# Side-chain replacements in a nanobody against UPF0122 protein GX498_09090

The target is the UPF0122 protein GX498_09090 from Eubacteriales, or possibly one domain of it. The site is mostly helical, with a few loop residues, and mixes nonpolar side chains with polar and charged ones.

Target sequence: MIEDVVKKTLLFDFYGQLLTDKQRNIVEMYYGHDLSLSEISEQIGISRQGVYDTLKRAEATLEEYEDRLKLVDRFLQQKKILSDITSMLDEIINEGYDDIEDIKNRLKKIKIFIEKLD

Starting nanobody: EVQLVESGGGVVQPGGSLRLSCAASGSLSSFIFLYWYRQAAGIERELIATITESGLKGYVDSVKGRFTISRDNSENTMYLQMNSLRAEDTGLYYCAALTFKGGVEVKYWGQGTLVTVSS

The two are predicted to dock like this:
Amino acid sequence: MIEDVVKKTLLFDFYGQLLTDKQRNIVEMYYGHDLSLSEISEQIGISRQGVYDTLKRAEATLEEYEDRLKLVDRFLQQKKILSDITSMLDEIINEGYDDIEDIKNRLKKIKIFIEKLD
Amino acid sequence: EVQLVESGGGVVQPGGSLRLSCAASGSLSSFIFLYWYRQAAGIERELIATITESGLKGYVDSVKGRFTISRDNSENTMYLQMNSLRAEDTGLYYCAALTFKGGVEVKYWGQGTLVTVSS
Repeated sequence: MIEDVVKKTLLFDFYGQLLTDKQRNIVEMYYGHDLSLSEISEQIGISRQGVYDTLKRAEATLEEYEDRLKLVDRFLQQKKILSDITSMLDEIINEGYDDIEDIKNRLKKIKIFIEKLD
Repeated sequence: EVQLVESGGGVVQPGGSLRLSCAASGSLSSFIFLYWYRQAAGIERELIATITESGLKGYVDSVKGRFTISRDNSENTMYLQMNSLRAEDTGLYYCAALTFKGGVEVKYWGQGTLVTVSS
């Protein structure tokens, strides 16, 4: 289960370049440079409420992109598939196997998983 | 098996600073997320900061602007710089890391390091 803060960070990683320049600048100050709402407000000359409202609108926009494009979901699925492949390789390397045909069958399964990464 | 070991906790006065370290026995780059959690007495453990592989950082409101998470992949160590400490920051601080192993979500935890903020 991925926590809300973690999910928001991934959304900015994947879709931040699709935000308006103003939104992206504020998001980068908040998430990339660790500035507080007050510090951002002082730096760019708008109210703390204006900074907060911009962040909330940016977050909603990023969620809309993910609803349509699913790049975060695909990233996590690819990591999951890669972990399955790694585990199957570890079994071949570290555990016993009966013969060459068994190894071939395991490799064919790994090839199928690799093809899922498209 | 990956082990995470925190260090750097201690006693500090209000307004002071501490830097926590989290050393990993394996490569930090193998994790999807790295985290700092804290647990005050009588309270459930709470997430306070996270960092992605690309270096984007997330914080809860109560620490934003005062705490900075960072990572050094060459030393396999994650850090939490804590500035402007307050009495309510007192608690056990845990690092955690999340990855997939065999297609399943796995989260590793450190043992915790104690931070006490008192005058």

Nothing here has been tested at the bench; the structures and all effects on binding are computed predictions. Residues are numbered sequentially along each chain, not by an antibody scheme. Each mutant is made from the template, the best design so far, and compared with it.

## F33K/G103E

What happens when CDR1 takes a positive charge and CDR3 a negative one?

The pair is predicted to be severely damaging. In the template, Phe33 rests against the target's Val6 and Leu10, and the Gly103 backbone hydrogen-bonds to target Ser83 and Asp84. The mutant has no reliable modelled placement. Lysine on a nonpolar patch and glutamate beside an aspartate are both plausible causes.

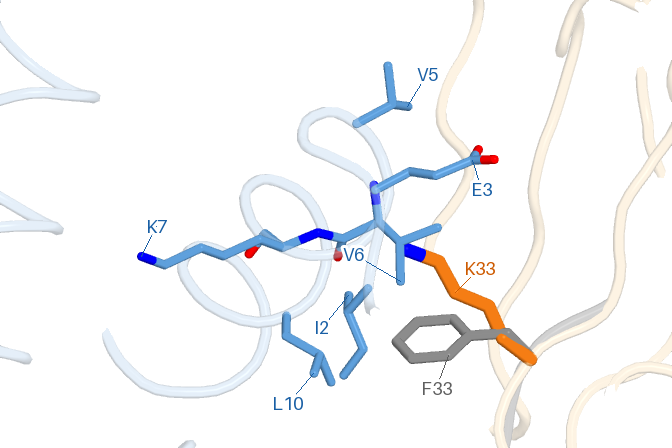
F33K laid onto the template's pose, with the old side chain gray, the new one orange and target residues, including Val6 and Leu10, blue. Dashes in these pictures mark polar contacts in a single prediction; only those that persist from model to model count as bonds in the text.

## L56M

How does methionine compare with leucine at this CDR2 position?

It is predicted to be advantageous, and the mutant becomes the template. Leu56 lies against the target's Phe12 and Asp13; Met56 keeps both and adds Thr9, perhaps because its unbranched chain reaches farther.

Elsewhere, the binder's Glu53 and Lys64 gain salt bridges to target Lys79 and Asp34 respectively, and its Asp61 gains a hydrogen bond to target Tyr30. Binder Thr52 leaves Thr9, and Lys57 loses its bonds to target Tyr31 and Asp34. The benefit may partly reflect this rearrangement.

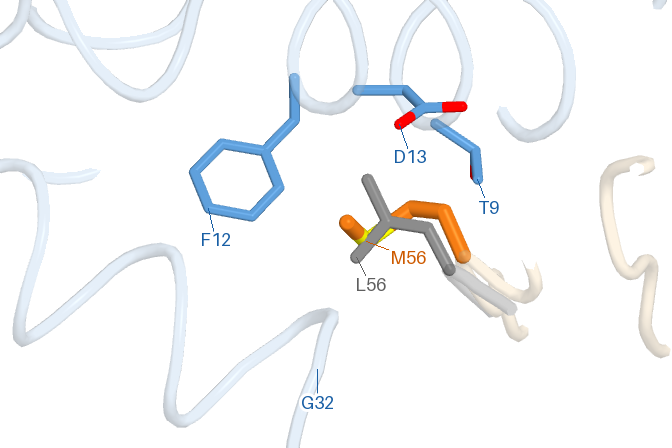
L56M among target Thr9, Phe12, Asp13 and Gly32.

## S54N/F100H

What follows from asparagine in CDR2 together with histidine in CDR3?

The combination is predicted to be highly damaging. The template's Ser54 hydrogen-bonds to target Asp13, while Phe100 lies along target Leu76, Lys79 and Lys80. No dependable complex emerges for the mutant. Lysine's hydrocarbon stem may suit a phenyl ring better than a polar histidine, but either replacement could be responsible.

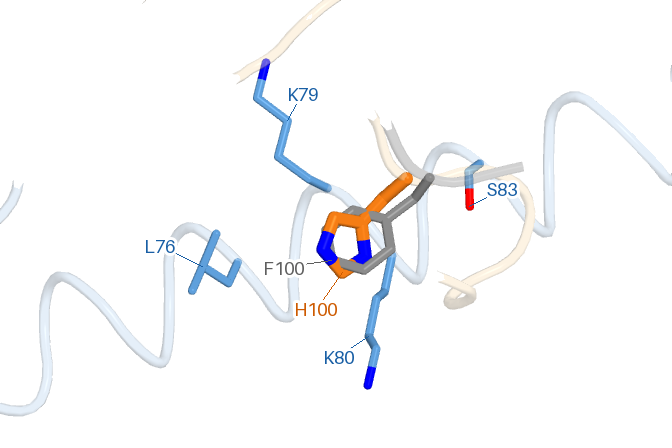
F100H laid onto the template's pose, near target Leu76, Lys79, Lys80 and Ser83.

## F33L

What does exchanging a CDR1 aromatic ring for leucine do?

This replacement is predicted to be advantageous and joins L56M in the template. Leu33 touches the target's Val6 and Leu10, just as Phe33 does, so the contacts alone do not explain the gain. A smaller aliphatic group may fit more comfortably against these two residues, which lie one helical turn apart.

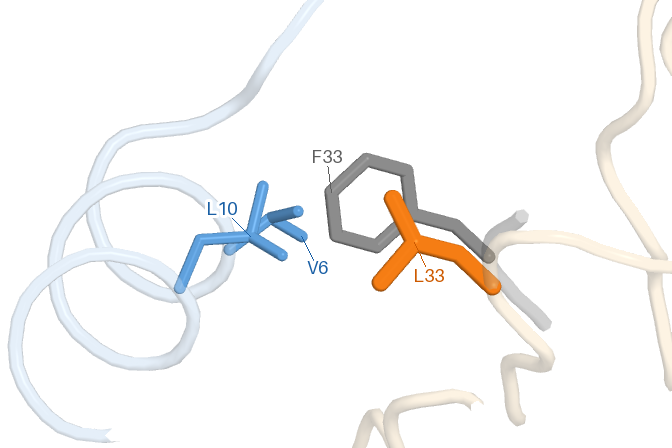
F33L beside target Val6 and Leu10.

## K57Y

How does tyrosine fare in place of the CDR2 lysine?

Tyrosine is predicted to be damaging. Lys57 only grazes the target's Thr9, Tyr31 and Gly32, whereas Tyr57 presses against Gly32 and hydrogen-bonds to its backbone. However, the binder's Gly65 loses a backbone hydrogen bond to target Asp34, so the new local contact may cost more than it returns.

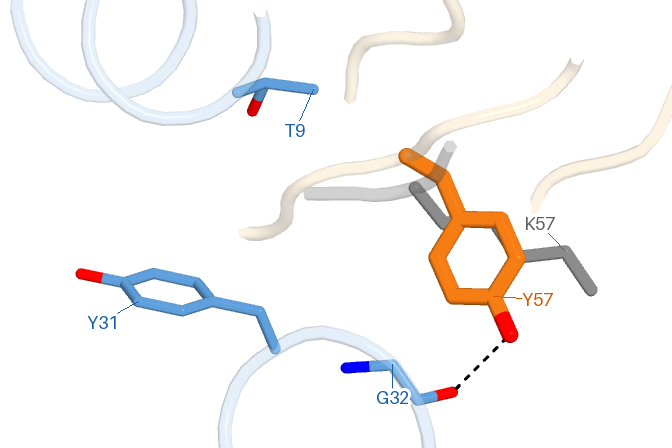
K57Y near target Thr9, Tyr31 and Gly32.

## S54Y/F100L

What if CDR2 gains a ring while CDR3 gives one up?

The exchange is predicted to be strongly damaging. It alters both Ser54, which bonds to target Asp13, and Phe100, which covers target Lys79 and Lys80, and the mutant cannot be placed with confidence. Crowding at position 54 or reduced coverage at position 100 could contribute.

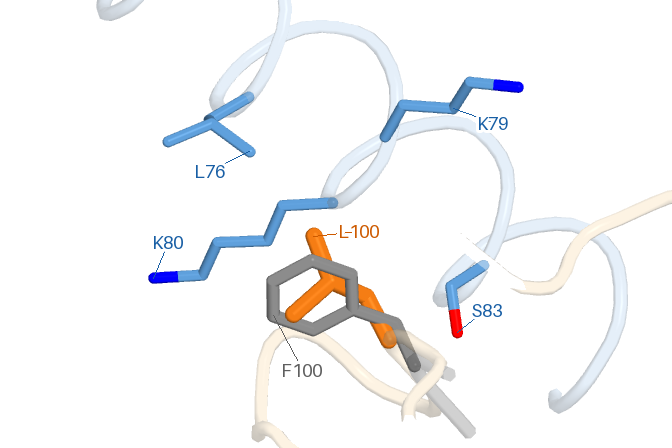
F100L with target Leu76, Lys79, Lys80 and Ser83.

## M56W/G102R

What comes of larger side chains in both CDR2 and CDR3?

Together they are predicted to be very damaging. Trp56 keeps methionine's contacts with target Phe12 and Asp13, loses Thr9 and reaches Val27 and Glu28. Arg102 forms a salt bridge with target Glu91 in place of glycine's backbone hydrogen bond to Ser87. The binder's Leu47 also moves from target Glu3 to Ile2. The new partners apparently fail to make up for the old, though neither replacement can be singled out.

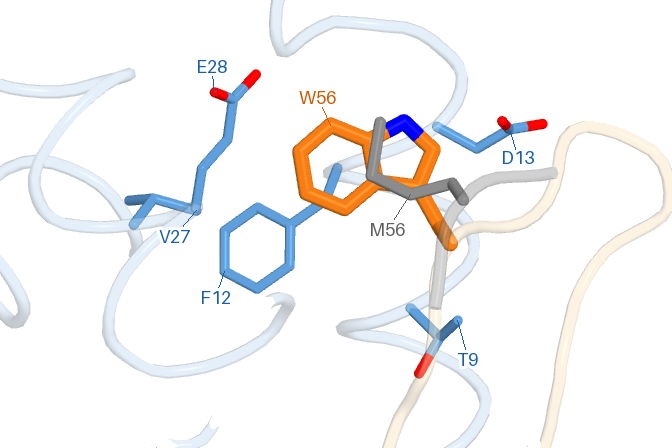
M56W with target Thr9, Phe12, Asp13, Val27 and Glu28.

## E105L

Does it matter if a CDR3 glutamate becomes leucine?

The change is predicted to be severely damaging. Glu105 hydrogen-bonds to the backbone of target Met1 in the starting design but has no consistent partner in this template. Even so, the mutant lacks a convincing bound arrangement. Contacts do not explain this; an effect on loop shape is one possibility.

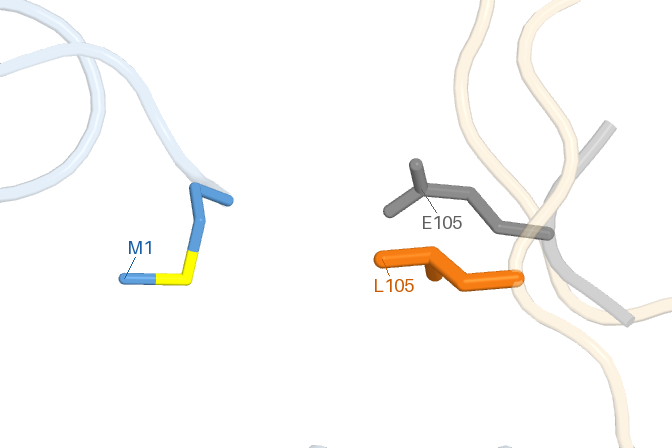
E105L near target Met1.

## L33I/E53S

What is the effect of isoleucine in CDR1 paired with serine in CDR2?

This mutant is predicted to be highly damaging to binding. Ile33 meets target Val6 and Leu10 as leucine does, but Ser53 offers nothing in place of Glu53's salt bridge to target Lys79. The binder's Ile32, Leu47 and Thr50 also lose contact with target Lys79, Glu3 and Val6, respectively. The missing charge pair is a plausible cause, as is isoleucine's branching near the backbone.

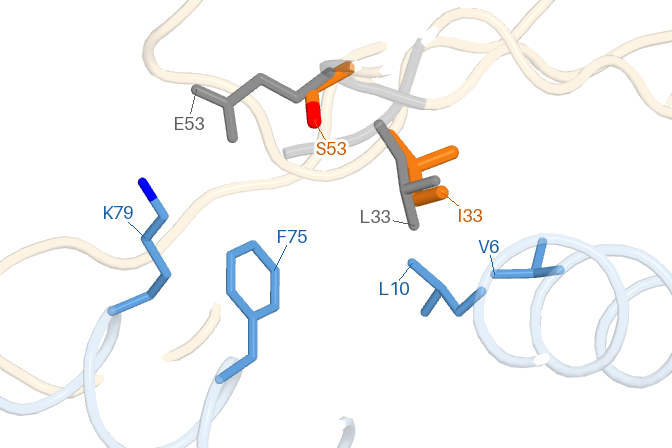
L33I/E53S with target Val6, Leu10, Phe75 and Lys79.

## L33A

How does a lone methyl group perform at position 33?

Alanine is predicted to be damaging. It retains target Val6 but no longer reaches Leu10, and the nanobody shifts. Its Met56 and Lys57 gain contacts with target Tyr31, while Ile32 leaves target Leu76 and Thr52 loses its hydrogen bond to target Asp13. Taken with F33L, this suggests an intermediate size fits best.

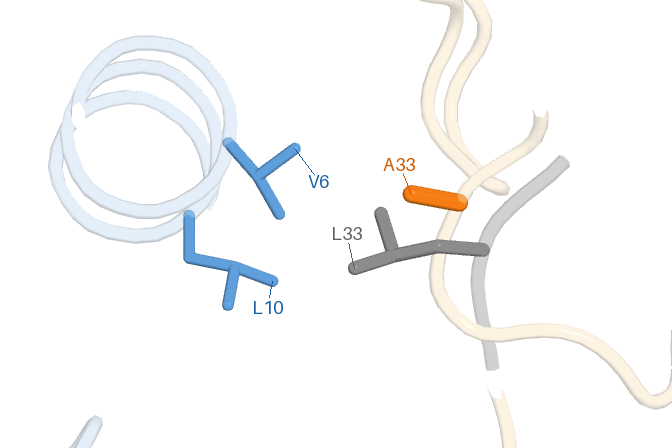
L33A beside target Val6 and Leu10.

## Y35F

What happens when the CDR1 tyrosine sheds its hydroxyl?

The replacement is predicted to be tolerated, with essentially no change, and the template keeps tyrosine. Both rings sit against target Val6, which suggests that the hydroxyl adds little here.

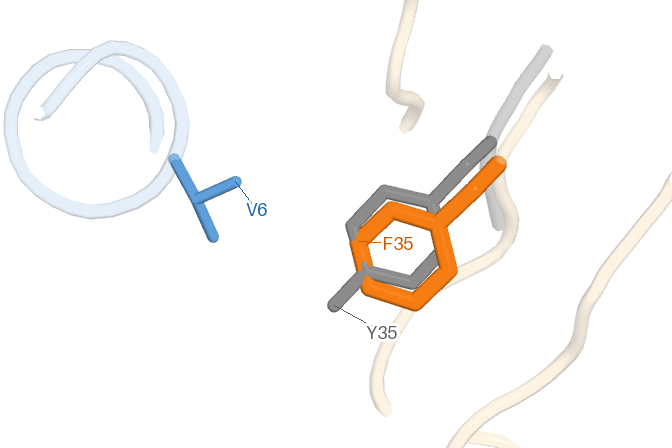
Y35F beside target Val6.

## K57L

How does leucine fare in place of the CDR2 lysine?

Leucine is predicted to be tolerated but neutral, so it is not carried forward. Like lysine, it only skims target Thr9, Tyr31 and Gly32, although the binder's Thr52 gains contact with target Leu10. The positive charge seems dispensable, so tyrosine's earlier penalty more likely comes from its bulk or its new contact.

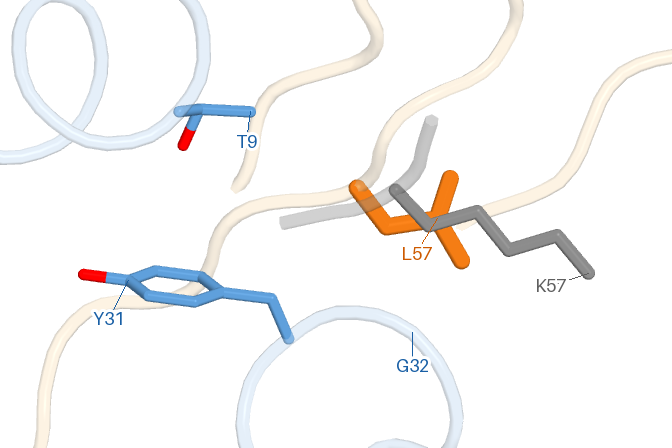
K57L near target Thr9, Tyr31 and Gly32.

## V104E

What does a negative charge do at this CDR3 valine?

It is predicted to be tolerated, making little difference, and the template stays as it is. Valine and glutamate both just brush target Ser83, consistent with a position at the margin of the interface.

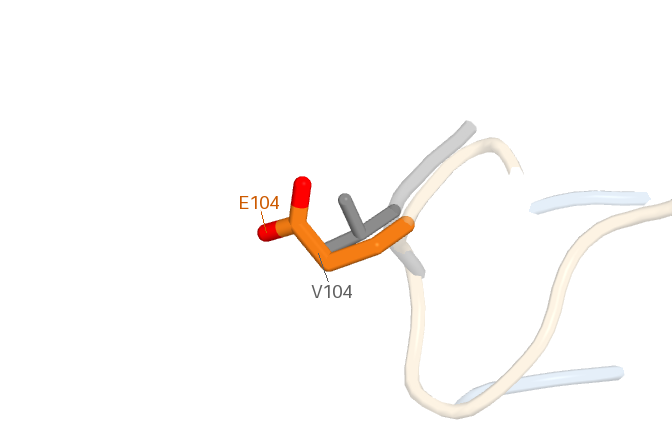
V104E, with no target residue close enough to be drawn.

## I32S

What if the CDR1 isoleucine becomes small and polar?

Serine is predicted to be strongly damaging. Ile32 nestles against target Leu76 and Lys79, whereas Ser32 hardly reaches Lys79. At target Asp34, a hydrogen bond from binder Tyr59 appears and one from Gly65 disappears. The likeliest explanation is the loss of nonpolar packing against the helix.

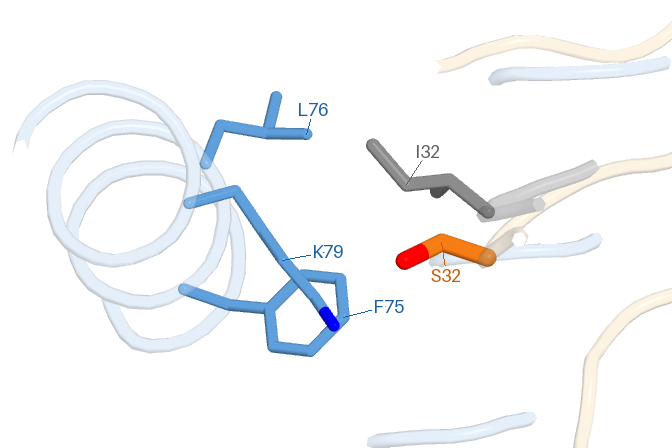
I32S with target Phe75, Leu76 and Lys79.

## L33W/T52Y

How does the interface respond to new aromatic residues in CDR1 and CDR2?

The two together are predicted to be severely damaging. In the template, Leu33 fits against target Val6 and Leu10, and Thr52 hydrogen-bonds to target Asp13. The mutant's position on the target is unresolved. Two large rings may overcrowd this helix face, though their separate effects are unknown.

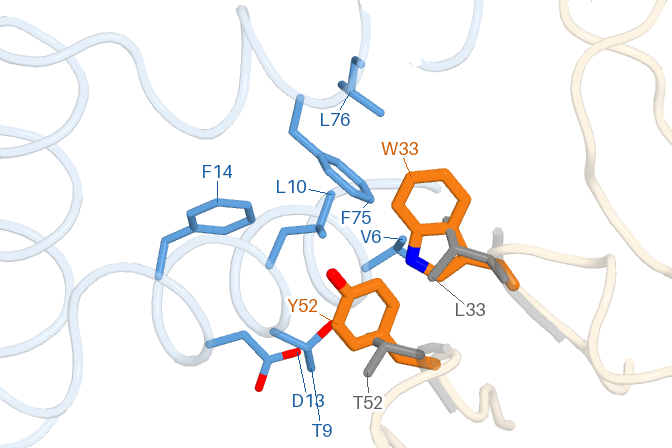
L33W/T52Y among target residues including Val6, Thr9, Leu10 and Asp13.

## T50S/S54I

What results from trimming one CDR2 side chain and enlarging another?

This is predicted to be very damaging. Thr50 lies against target Val6 and Thr9, which Ser50 scarcely reaches. Ile54 touches target Asp13 but cannot supply serine's hydrogen bond. Binder Lys57 and Tyr59 gain bonds to target Asp34, while Gly65 loses its own and Leu33 leaves target Leu10. Both looser packing and a nonpolar group against a carboxylate may contribute.

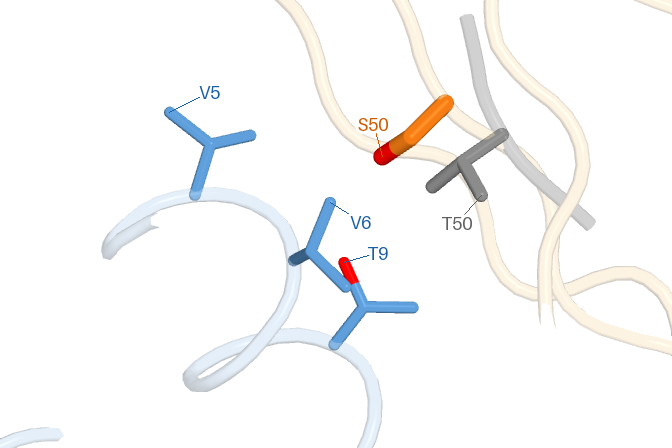
T50S near target Val5, Val6 and Thr9.

## S54Y/K57N

What do tyrosine and asparagine do together in CDR2?

They are predicted to be highly damaging. Tyr54 leans on target Asp13 and Phe75 without serine's hydrogen bond to Asp13, while Asn57 stays as loosely engaged as lysine. Every mutant that replaces Ser54 fares badly, which points toward that bond, but each also carries a second replacement.

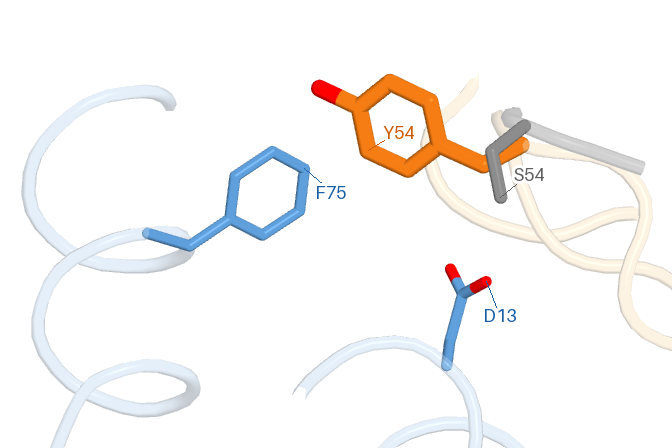
S54Y beside target Asp13 and Phe75.

## G103R

How does arginine compare with glycine at this CDR3 position?

Arginine is predicted to be severely damaging. The Gly103 backbone hydrogen-bonds to target Ser83 and Asp84, but with Arg103 no trustworthy placement is found. The earlier mutant with glutamate here also fares badly, though it carries F33K as well. The problem may therefore be space more than charge, since glycine lets the loop approach the helix closely.

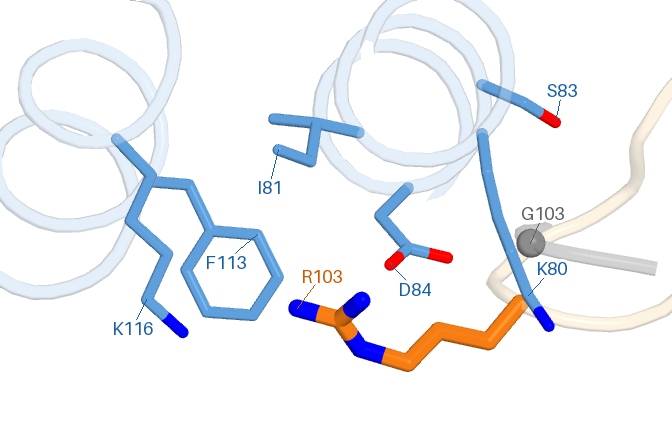
G103R near target residues including Lys80, Ser83 and Asp84.

## Y59H/L98F

What follows from histidine in CDR2 together with phenylalanine in CDR3?

The pair is predicted to be advantageous, and both replacements enter the template. His59 rests against target Asp34, as Tyr59 does. Leu98 has no consistent target partner, and Phe98 only brushes target Met1. Histidine might suit its acidic neighbour, or phenylalanine might support CDR3, but these similar contacts do not reveal the source of the gain.

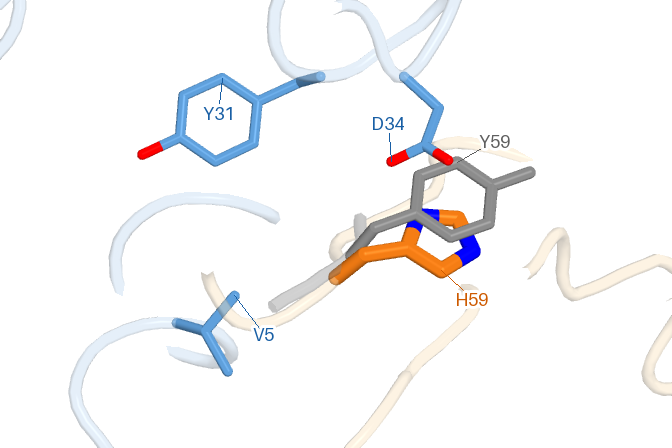
Y59H with target Val5, Tyr31 and Asp34.

## F33L/L56M/Y59H/L98F

These four replacements give the best design overall, which is predicted to be far better than the start and has a confidently modelled interface.

Final nanobody: EVQLVESGGGVVQPGGSLRLSCAASGSLSSFILLYWYRQAAGIERELIATITESGMKGHVDSVKGRFTISRDNSENTMYLQMNSLRAEDTGLYYCAAFTFKGGVEVKYWGQGTLVTVSS

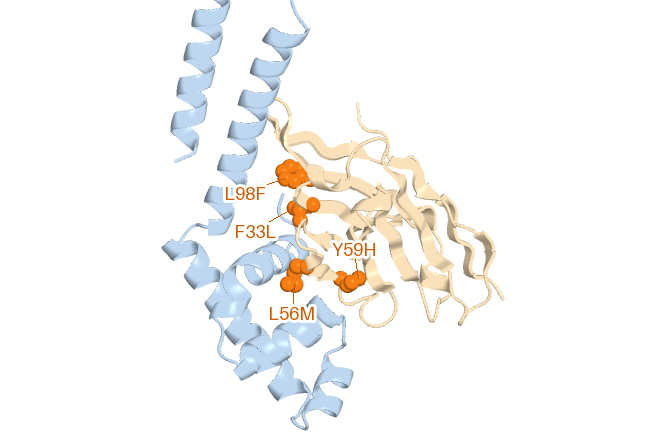
The whole final complex, with the target pale blue, the binder pale orange and the side chains that differ from the start as orange spheres.

The predictions favor well-fitted nonpolar side chains against the target's helices: binder Leu33 on target Val6 and Leu10, a flexible Met56 along target Thr9, Phe12 and Asp13, and Ile32 and Phe100 around target Leu76 and Lys79. They also favor keeping the binder's small hydroxyl residues Thr52 and Ser54 at target Asp13, and its acidic Glu53 opposite target Lys79, although the evidence for these and for Phe100 comes from paired replacements. Binder Gly102 and Gly103 offer backbone hydrogen bonds to the helix bearing target Ser83, Asp84 and Ser87, and His59 and Phe98 are favored as a pair.

Binder positions 35, 57 and 104 each tolerate one alternative. The predictions argue against shrinking position 32 to serine or 33 to alanine, crowding CDR2 with new aromatic rings, putting a large side chain at 103, or exchanging Glu105 for leucine.